# Minibinder edits against an Oxalobacteraceae NUDIX protein

The target is a NUDIX domain-containing protein from Oxalobacteraceae.

Target sequence: MQQISCGTLVVNSARQLLLCHVTGTASWDIPKGLQDEGETPLQAARRELFEEAGLDFDAGRFEDLGEFTYRPNKQLHLFKVEVGDELCSLDHLRCTSFFPHQRTGEPTPEADGFRWASREELSSLCWPRMASRLLSMEW

Starting binder sequence: GRYVKVEGKWVPEASGPYTEEELREEMEEAFLVLARRVPEEVEKVKSAKDLINLIIDKVGRGLDSLVFLYILKQIEKEGWEKQLEKIRELIRQ

Here is the predicted structure of the unmutated complex.
């Protein structure tokens, strides 16, 4: 079965990307997640953006960047939303998607931090495969 | 996505399958993350349990169930010291 992960490049006026800290790990990622049964890629990307960062933009703001091979049996469908200066502070962002904590079993947010990142920072923050994908495209 | 428990650890469920070469590439990418992000913690590893915990804690949910299982099997077959040395070589690059 082919999985599709749908994600959003949220871009500010300084051409920086919104990244979410992957809770507990040493890595950051764009807001993304697996497409659910019956969703379009846009519906999945919008749902994941809301779940991981608490952001809800009108569908018309999403520019479709295409679909790419990401891993064996997993495709990556990406969108871009330009936010200019409307999202200067990230203090209100919240993740409402959870995983079981490895030691306690407690519901734990999948993302626990948010930041802006420049193109030059992507290799040091993201998984190597994600950084390579993002650096291969204009945004 | 769904999480499944593999050898007592929660990881994302894989949609599989992988070729052997693809699994080796995924393992190498995970080791590269450790080498680049937490080299000091890599140097503190003293057991297979330490190595497995470091992998799940720092790479964690960036691994799916099949890749994590593959890594565990390599540790069992070749020994944790050989796997740790691969990470240390990446640190030195």
């Amino acid at each position: 079965m082919q999985q599709i992960s749908c994600g959003t490049l949220v871009v500010n006026s300084a051409r920086q990307l919104l990244l979410c800290h992957v809770t507990g790990t040493a890595s950051w990622d764009i807001p993304k997640g697996l497409q659910d049964e019956g969703e379009t890629p846009l519906q999945a990307a919008r749902r994941e953006l809301f779940e991981e960062a608490g952001l809800d933009f009108d569908a018309g703001r999403f520019e479709d960047l295409g679909e790419f091979t990401y891993r064996p049996n997993k495709q990556l469908h990406l969108f871009k939303v330009e936010v200019g200066d409307e999202l200067c502070s990230l203090d209100h962002l919240r993740c409402t998607s959870f995983f079981p904590h490895q030691r306690t079993g407690e519901p734990t947010p999948e993302a626990d931090g948010f930041r802006w990142a420049s193109r030059e920072e992507l290799s040091s923050l993201c998984w190597p495969r994600m950084a390579s994908r993002l650096l291969s495209m204009e945004w | 996505g769904r999480y499944v428990k593999v050898e007592g650890k929660w990881v994302p469920e894989a949609s599989g399958p992988y070729t052997e070469e693809e699994l080796r590439e995924e393992m190498e990418e995970a080791f590269l993350v450790l080498a680049r992000r937490v080299p000091e913690e890599v140097e503190k590893v003293k057991s297979a349990k330490d190595l497995i915990n470091l992998i799940i804690d720092k790479v964690g949910r960036g691994l799916d169930s099949l890749v994590f299982l593959y890594i565990l099997k390599q540790i069992e077959k070749e020994g944790w010291e050989k796997q740790l040395e691969k990470i240390r070589e990446l640190i030195r690059q």

All structures and binding outcomes here are computed predictions, with no experiment behind them.

## 1. Mutant p.Val59Ala

With p.Val59Ala in place, predicted binding is about the same as for the working design, which is still the starting binder. Val59, in the binder's third helix, rests against target Trp127, while the smaller alanine only grazes it. New packing elsewhere, including binder Leu32 on target Pro128, may compensate. Val59 stays.

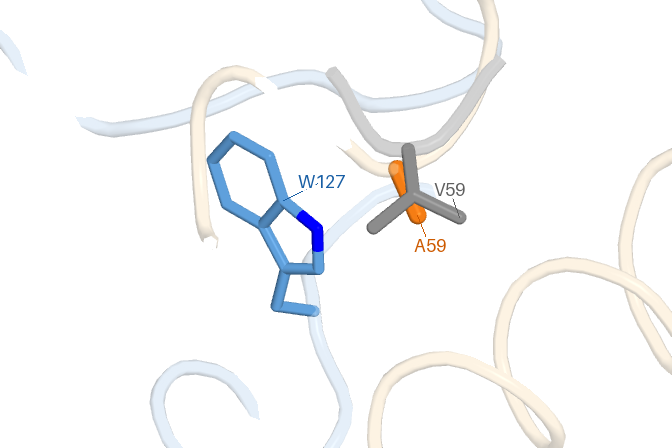
The p.Val59Ala edit beside target Trp127, with the old side chain gray, the new one orange and target residues blue. Throughout, dashed lines are the polar contacts of just the one model drawn; the text counts only contacts that most of the models share.

## 2. Mutant p.Asp57Met

Compared with the working design, the binder carrying p.Asp57Met shows no real change in predicted affinity. Asp57, also in the third helix, lightly brushes target Gly24, Thr25 and Arg103, and methionine brushes only the first two. The hydrophobic side chain finds little to settle against, and the edit is dropped.

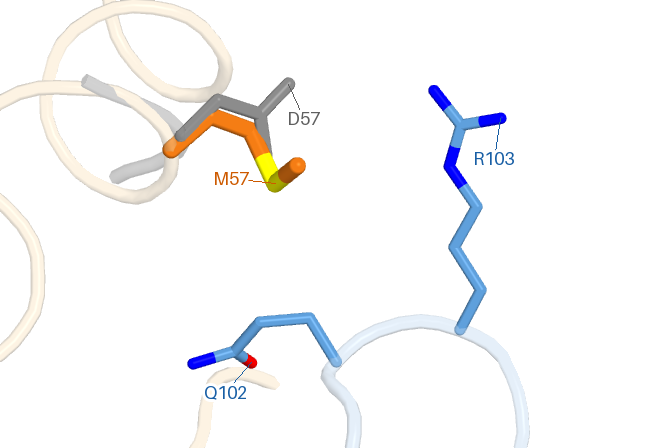
The p.Asp57Met edit with target Gln102 and Arg103.

## 3. Mutant p.Val59Trp

The complex with the p.Val59Trp mutant is predicted to be far weaker than that of the working design. Valine's packing on target Trp127 gives way to a model with no reliable binding arrangement. Since alanine is tolerated here, the likely problem is too little room for an indole ring. Val59 is retained.

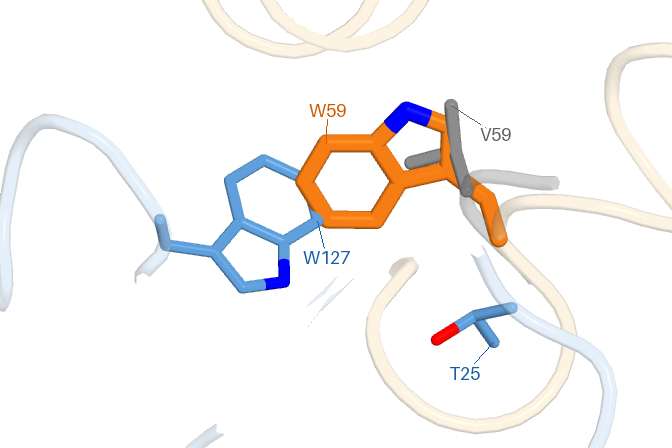
The p.Val59Trp mutant overlaid on the working design's pose, with target Thr25 and Trp127.

## 4. Mutant p.Lys58Arg

If the binder is given p.Lys58Arg, it will likely bind the target no differently. Both residues make a backbone-to-backbone hydrogen bond from the third helix to target Ala26, and arginine adds a bond to the backbone of target Gly24. The two long, positive side chains appear interchangeable, and Lys58 stays.

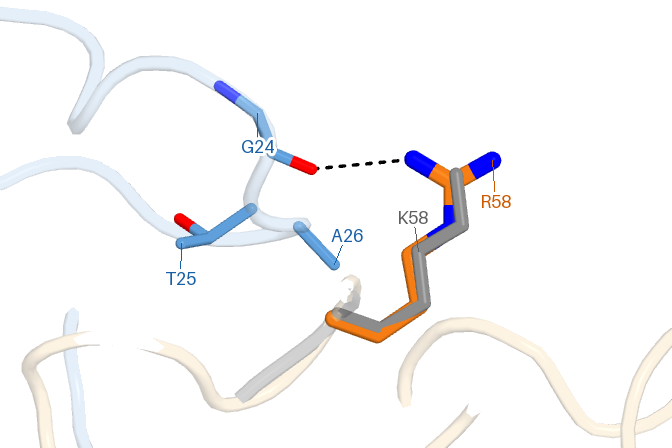
The p.Lys58Arg edit with target Gly24, Thr25 and Ala26.

## 5. Mutant p.Pro17Glu

The bottom line on p.Pro17Glu is that predicted binding is unaffected. This binder loop position hydrogen-bonds to target Asn73 through its backbone, which glutamate does just as proline does. That probably explains why the side chain matters little. The edit is not kept.

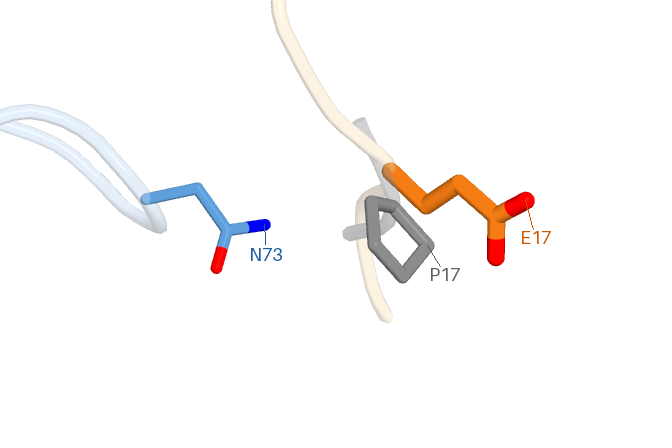
The p.Pro17Glu edit beside target Asn73.

## 6. Mutant p.Gly8Asp

With p.Gly8Asp in place, modelled binding roughly matches that of the working design. Glycine and aspartate alike only skim target Gln102 from this binder loop, so the added charge has no close partner. Gly8 remains.

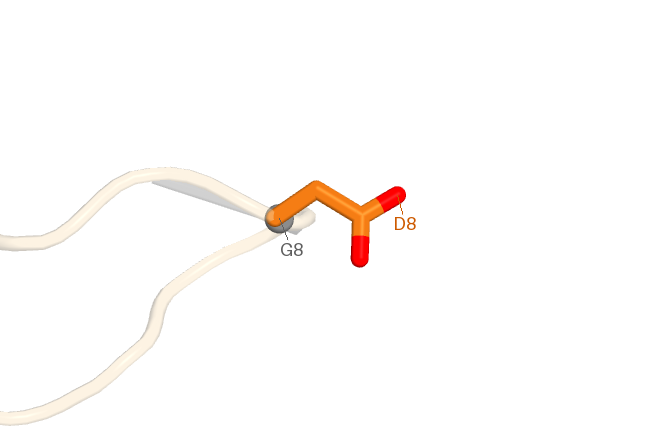
The p.Gly8Asp edit, with no target residue near enough to be drawn.

## 7. Mutant p.Leu63Lys

Relative to the working design, the binder carrying p.Leu63Lys shows a large loss of predicted affinity. Leu63, in the loop after the third helix, has only slight contact with target Trp127, yet the lysine mutant cannot be placed with confidence. That contact hardly explains the loss, though a charge may be costly in these nonpolar surroundings. Leu63 stays.

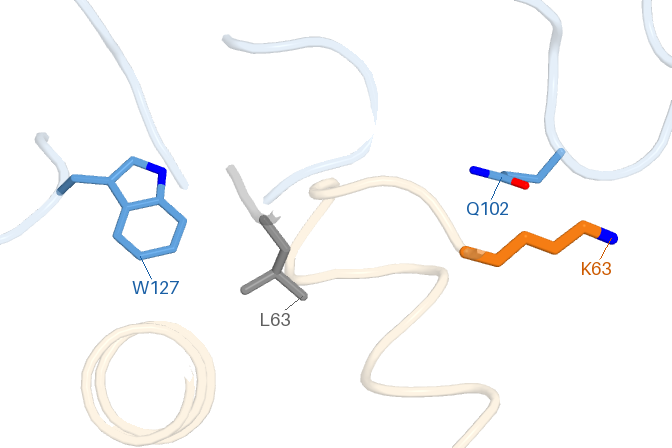
The p.Leu63Lys mutant overlaid on the working design's pose, with target Gln102 and Trp127.

## 8. Mutant p.Glu26Lys

The p.Glu26Lys mutant is predicted to bind much less tightly than the working design. Glu26, in the binder's first helix, forms salt bridges with target Arg71 and Arg129. With lysine, no dependable complex emerges, presumably because attraction to the arginines turns into repulsion. The edit is discarded.

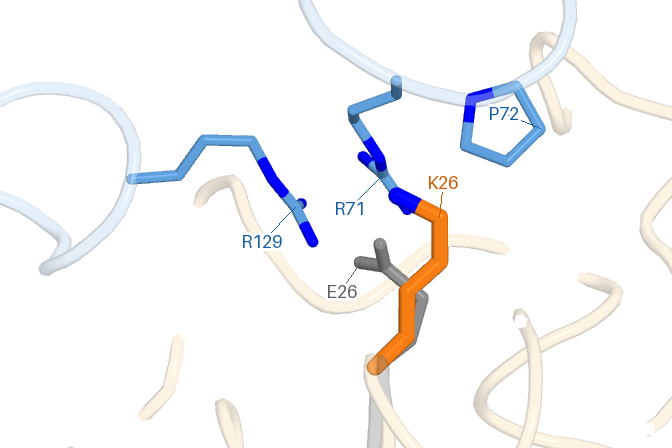
The p.Glu26Lys mutant overlaid on the working design's pose, with target Arg71, Pro72 and Arg129.

## 9. Mutant p.Arg61Gly

If the binder is given p.Arg61Gly, it is expected to bind the target worse. Arg61 reaches from the third helix to hydrogen-bond with the backbone of target Thr23 and lie against target Phe99. Glycine holds no lasting contact and may also loosen the helix. Arg61 is retained.

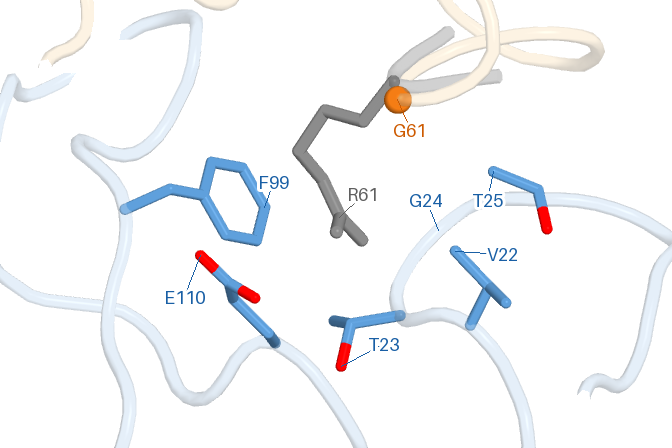
The p.Arg61Gly edit with target Val22, Thr23, Gly24, Thr25, Phe99 and Glu110.

## 10. Mutant p.Glu29Phe

The bottom line on p.Glu29Phe is much poorer predicted binding. Glu29, in the first helix, lies along target Trp127, Pro128 and Arg129, with a hydrogen bond to the backbone of Arg129 and a salt bridge to its side chain. The mutant's placement is uncertain, plausibly because phenylalanine adds bulk and can make neither polar bond. Glu29 stays.

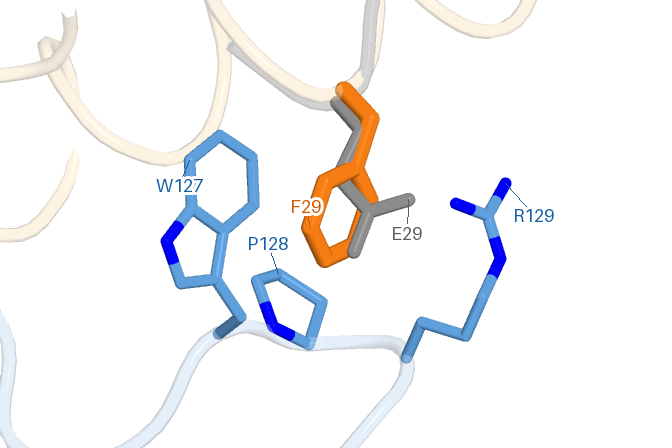
The p.Glu29Phe mutant overlaid on the working design's pose, with target Trp127, Pro128 and Arg129.

## 11. Mutant p.Lys9Arg

With p.Lys9Arg in place, predicted binding is far stronger than for the working design. Both side chains, on the binder's second strand, only graze target Gln102, so their own contacts do not explain the gain. Nearby, the bond from binder Trp10 to Gln102 becomes backbone-to-backbone, and binder Leu32 and Lys58 gain packing, although binder Glu29 loses its salt bridge and its packing on target Trp127. This mutant becomes the working design.

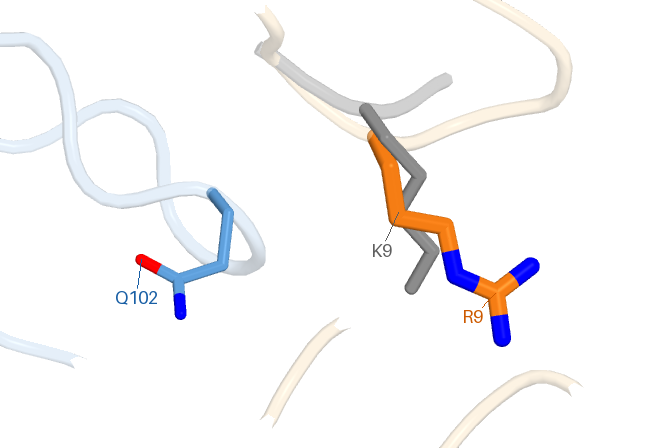
The p.Lys9Arg edit beside target Gln102.

## 12. Mutant p.Gly62Met

Compared with the working design, now containing Arg9, the binder carrying p.Gly62Met shows a gain in predicted affinity. Gly62, at the end of the third helix, scarcely reaches target Arg71 and Trp127. Methionine packs against target Val22 and Trp127, apparently filling a hydrophobic gap, and its backbone hydrogen-bonds to Arg71. Binder Glu29 also recovers its lost contacts. The edit is carried forward.

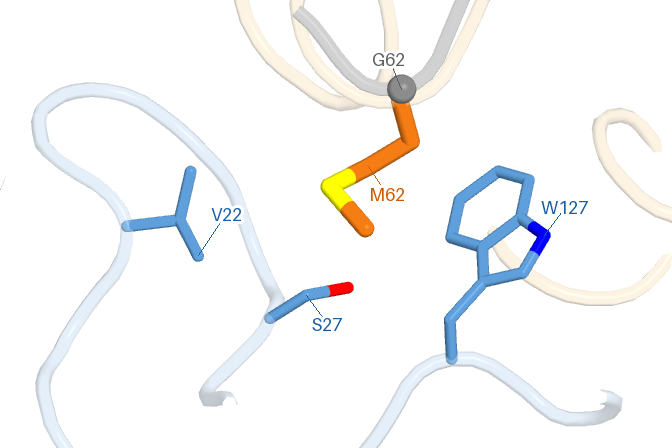
The p.Gly62Met edit with target Val22, Ser27 and Trp127.

## 13. Mutant p.Asp57Ser

The p.Asp57Ser mutant is predicted to bind about as tightly as the working design. In this background, binder Asp57 forms a salt bridge with target Arg103, whereas serine merely brushes target Gly24 and Thr25. The bridge therefore seems dispensable, but with nothing gained, Asp57 stays.

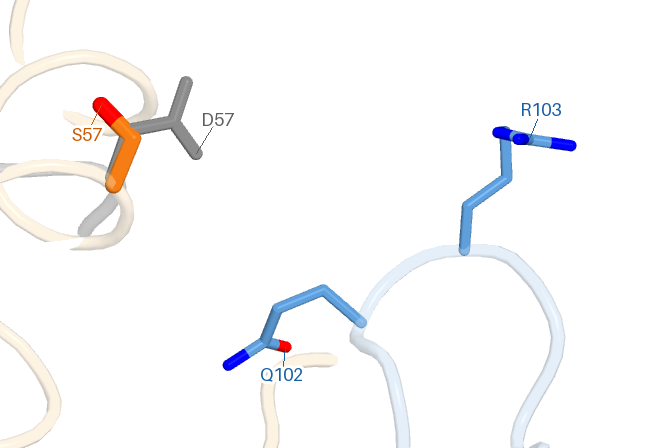
The p.Asp57Ser edit with target Gln102 and Arg103.

## 14. Mutant p.Lys58Thr

If the binder is given p.Lys58Thr, it will likely bind the target far worse. Lys58 bonds to target Ala26 through its backbone, and threonine leaves no trustworthy pose. That bond alone is a poor explanation, since p.Val59Ala loses it without harm. Short, beta-branched threonine may suit the helix less well than lysine or arginine. The edit is dropped.

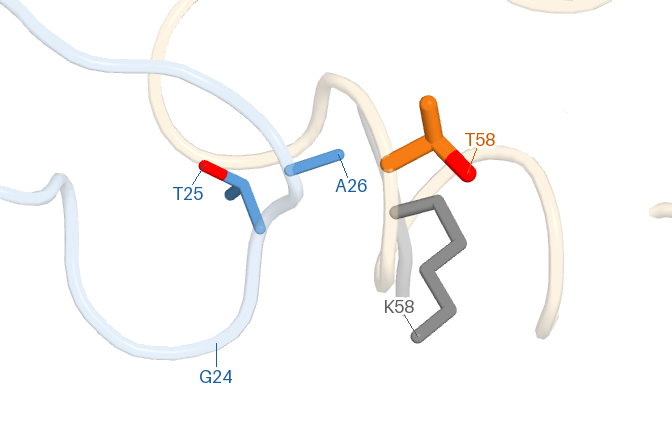
The p.Lys58Thr mutant overlaid on the working design's pose, with target Gly24, Thr25 and Ala26.

## 15. Mutant p.Leu63His

The bottom line on p.Leu63His is poorer predicted binding. Binder Leu63 now packs against target Trp127, as does histidine, but the mutant loses packing elsewhere, including binder Ala30 on Trp127 and binder Arg61 on target Thr25. Together with the lysine result, this suggests a preference for a nonpolar side chain. Leu63 remains.

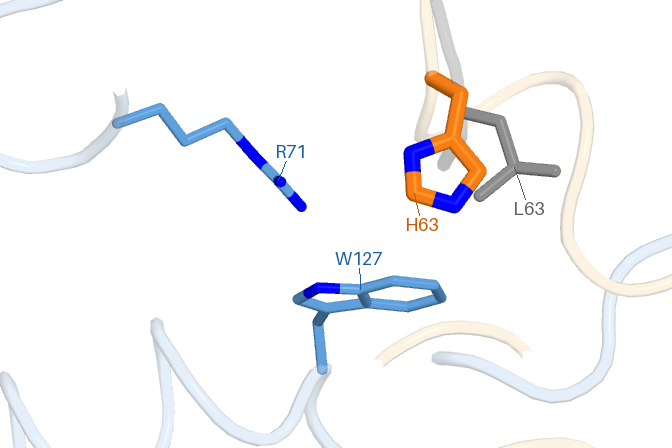
The p.Leu63His edit with target Arg71 and Trp127.

## 16. Mutant p.Arg37Gln

With p.Arg37Gln in place, predicted binding is about level with the working design. From the first helix, Arg37 hydrogen-bonds to target Ser27 and to the target backbone at Ala26 and Ser123 through Cys126. Glutamine keeps the bonds to Ser27 and Leu125 and packs against Ala26 and Ser27. This smaller network appears sufficient, though the edit is not adopted.

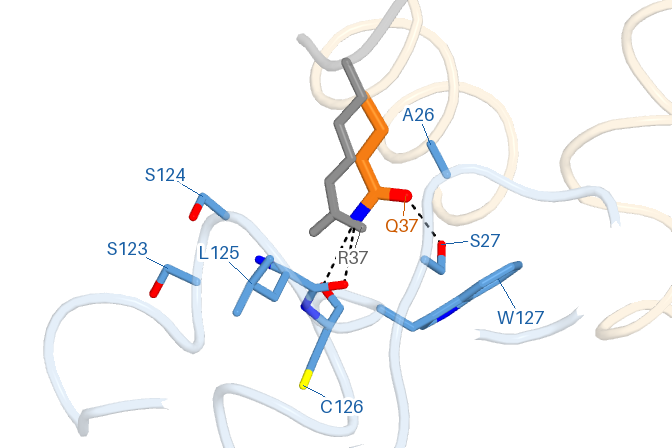
The p.Arg37Gln edit with target Ala26, Ser27 and Ser123 through Trp127.

## 17. Mutant p.Arg9Phe

Relative to the working design, the binder carrying p.Arg9Phe shows a gain in predicted affinity. Binder Arg9 now lies against target Arg103, putting like charges close together. Phenylalanine keeps the packing without the repulsion, and aromatic rings pair well with arginine, which may explain the gain. Binder Asn53 also switches from packing on Arg103 to hydrogen-bonding with it. The edit is kept.

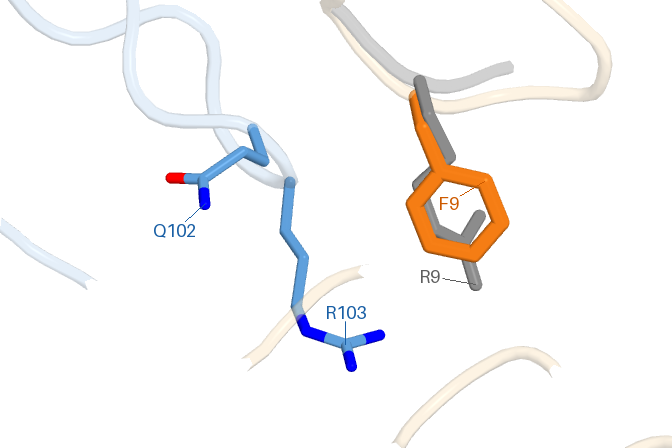
The p.Arg9Phe edit with target Gln102 and Arg103.

## The resulting design

The best design overall differs from the start by p.Lys9Phe, reached through arginine, and p.Gly62Met. Its interface is modelled with confidence, and its predicted binding is far better than the starting binder's.

Final binder sequence: GRYVKVEGFWVPEASGPYTEEELREEMEEAFLVLARRVPEEVEKVKSAKDLINLIIDKVGRMLDSLVFLYILKQIEKEGWEKQLEKIRELIRQ

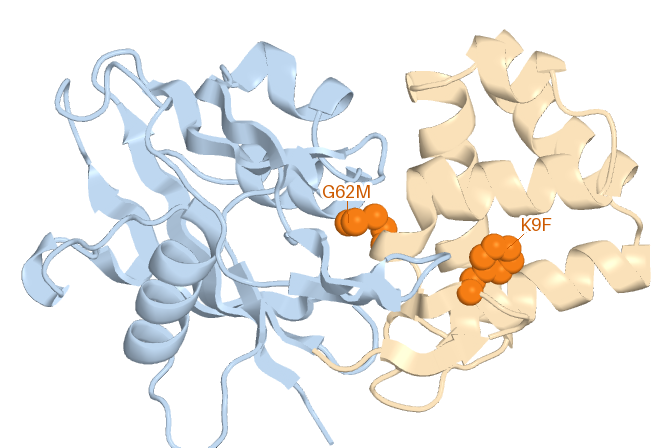
The whole final complex, with the target pale blue, the binder pale orange and side chains that differ from the start as orange spheres.

## What the target wants from a binder

The predictions favor nonpolar packing around target Trp127, supplied by binder Ala30, Val33, Val59, Met62 and Leu63. Fit matters: position 62 benefits from methionine, position 59 tolerates alanine but not tryptophan, and position 63 prefers leucine to lysine or histidine.

They also favor glutamate at binder positions 26 and 29, facing target Arg71 and Arg129. Along the target stretch from Phe99 to Arg103, binder Tyr3 and Trp10 provide aromatic packing, and position 9 does best with phenylalanine against Arg103. Near the target's Thr23 to Ala26 loop, long side chains are preferred, with lysine or arginine at binder position 58 and arginine at 61.

Binder positions 8, 17, 37 and 57 accept the replacements tried with little predicted effect. Changes to avoid are charge reversal at 26, an aromatic ring in place of Glu29, excess bulk at 59, polar groups at 63, threonine at 58 and glycine at 61.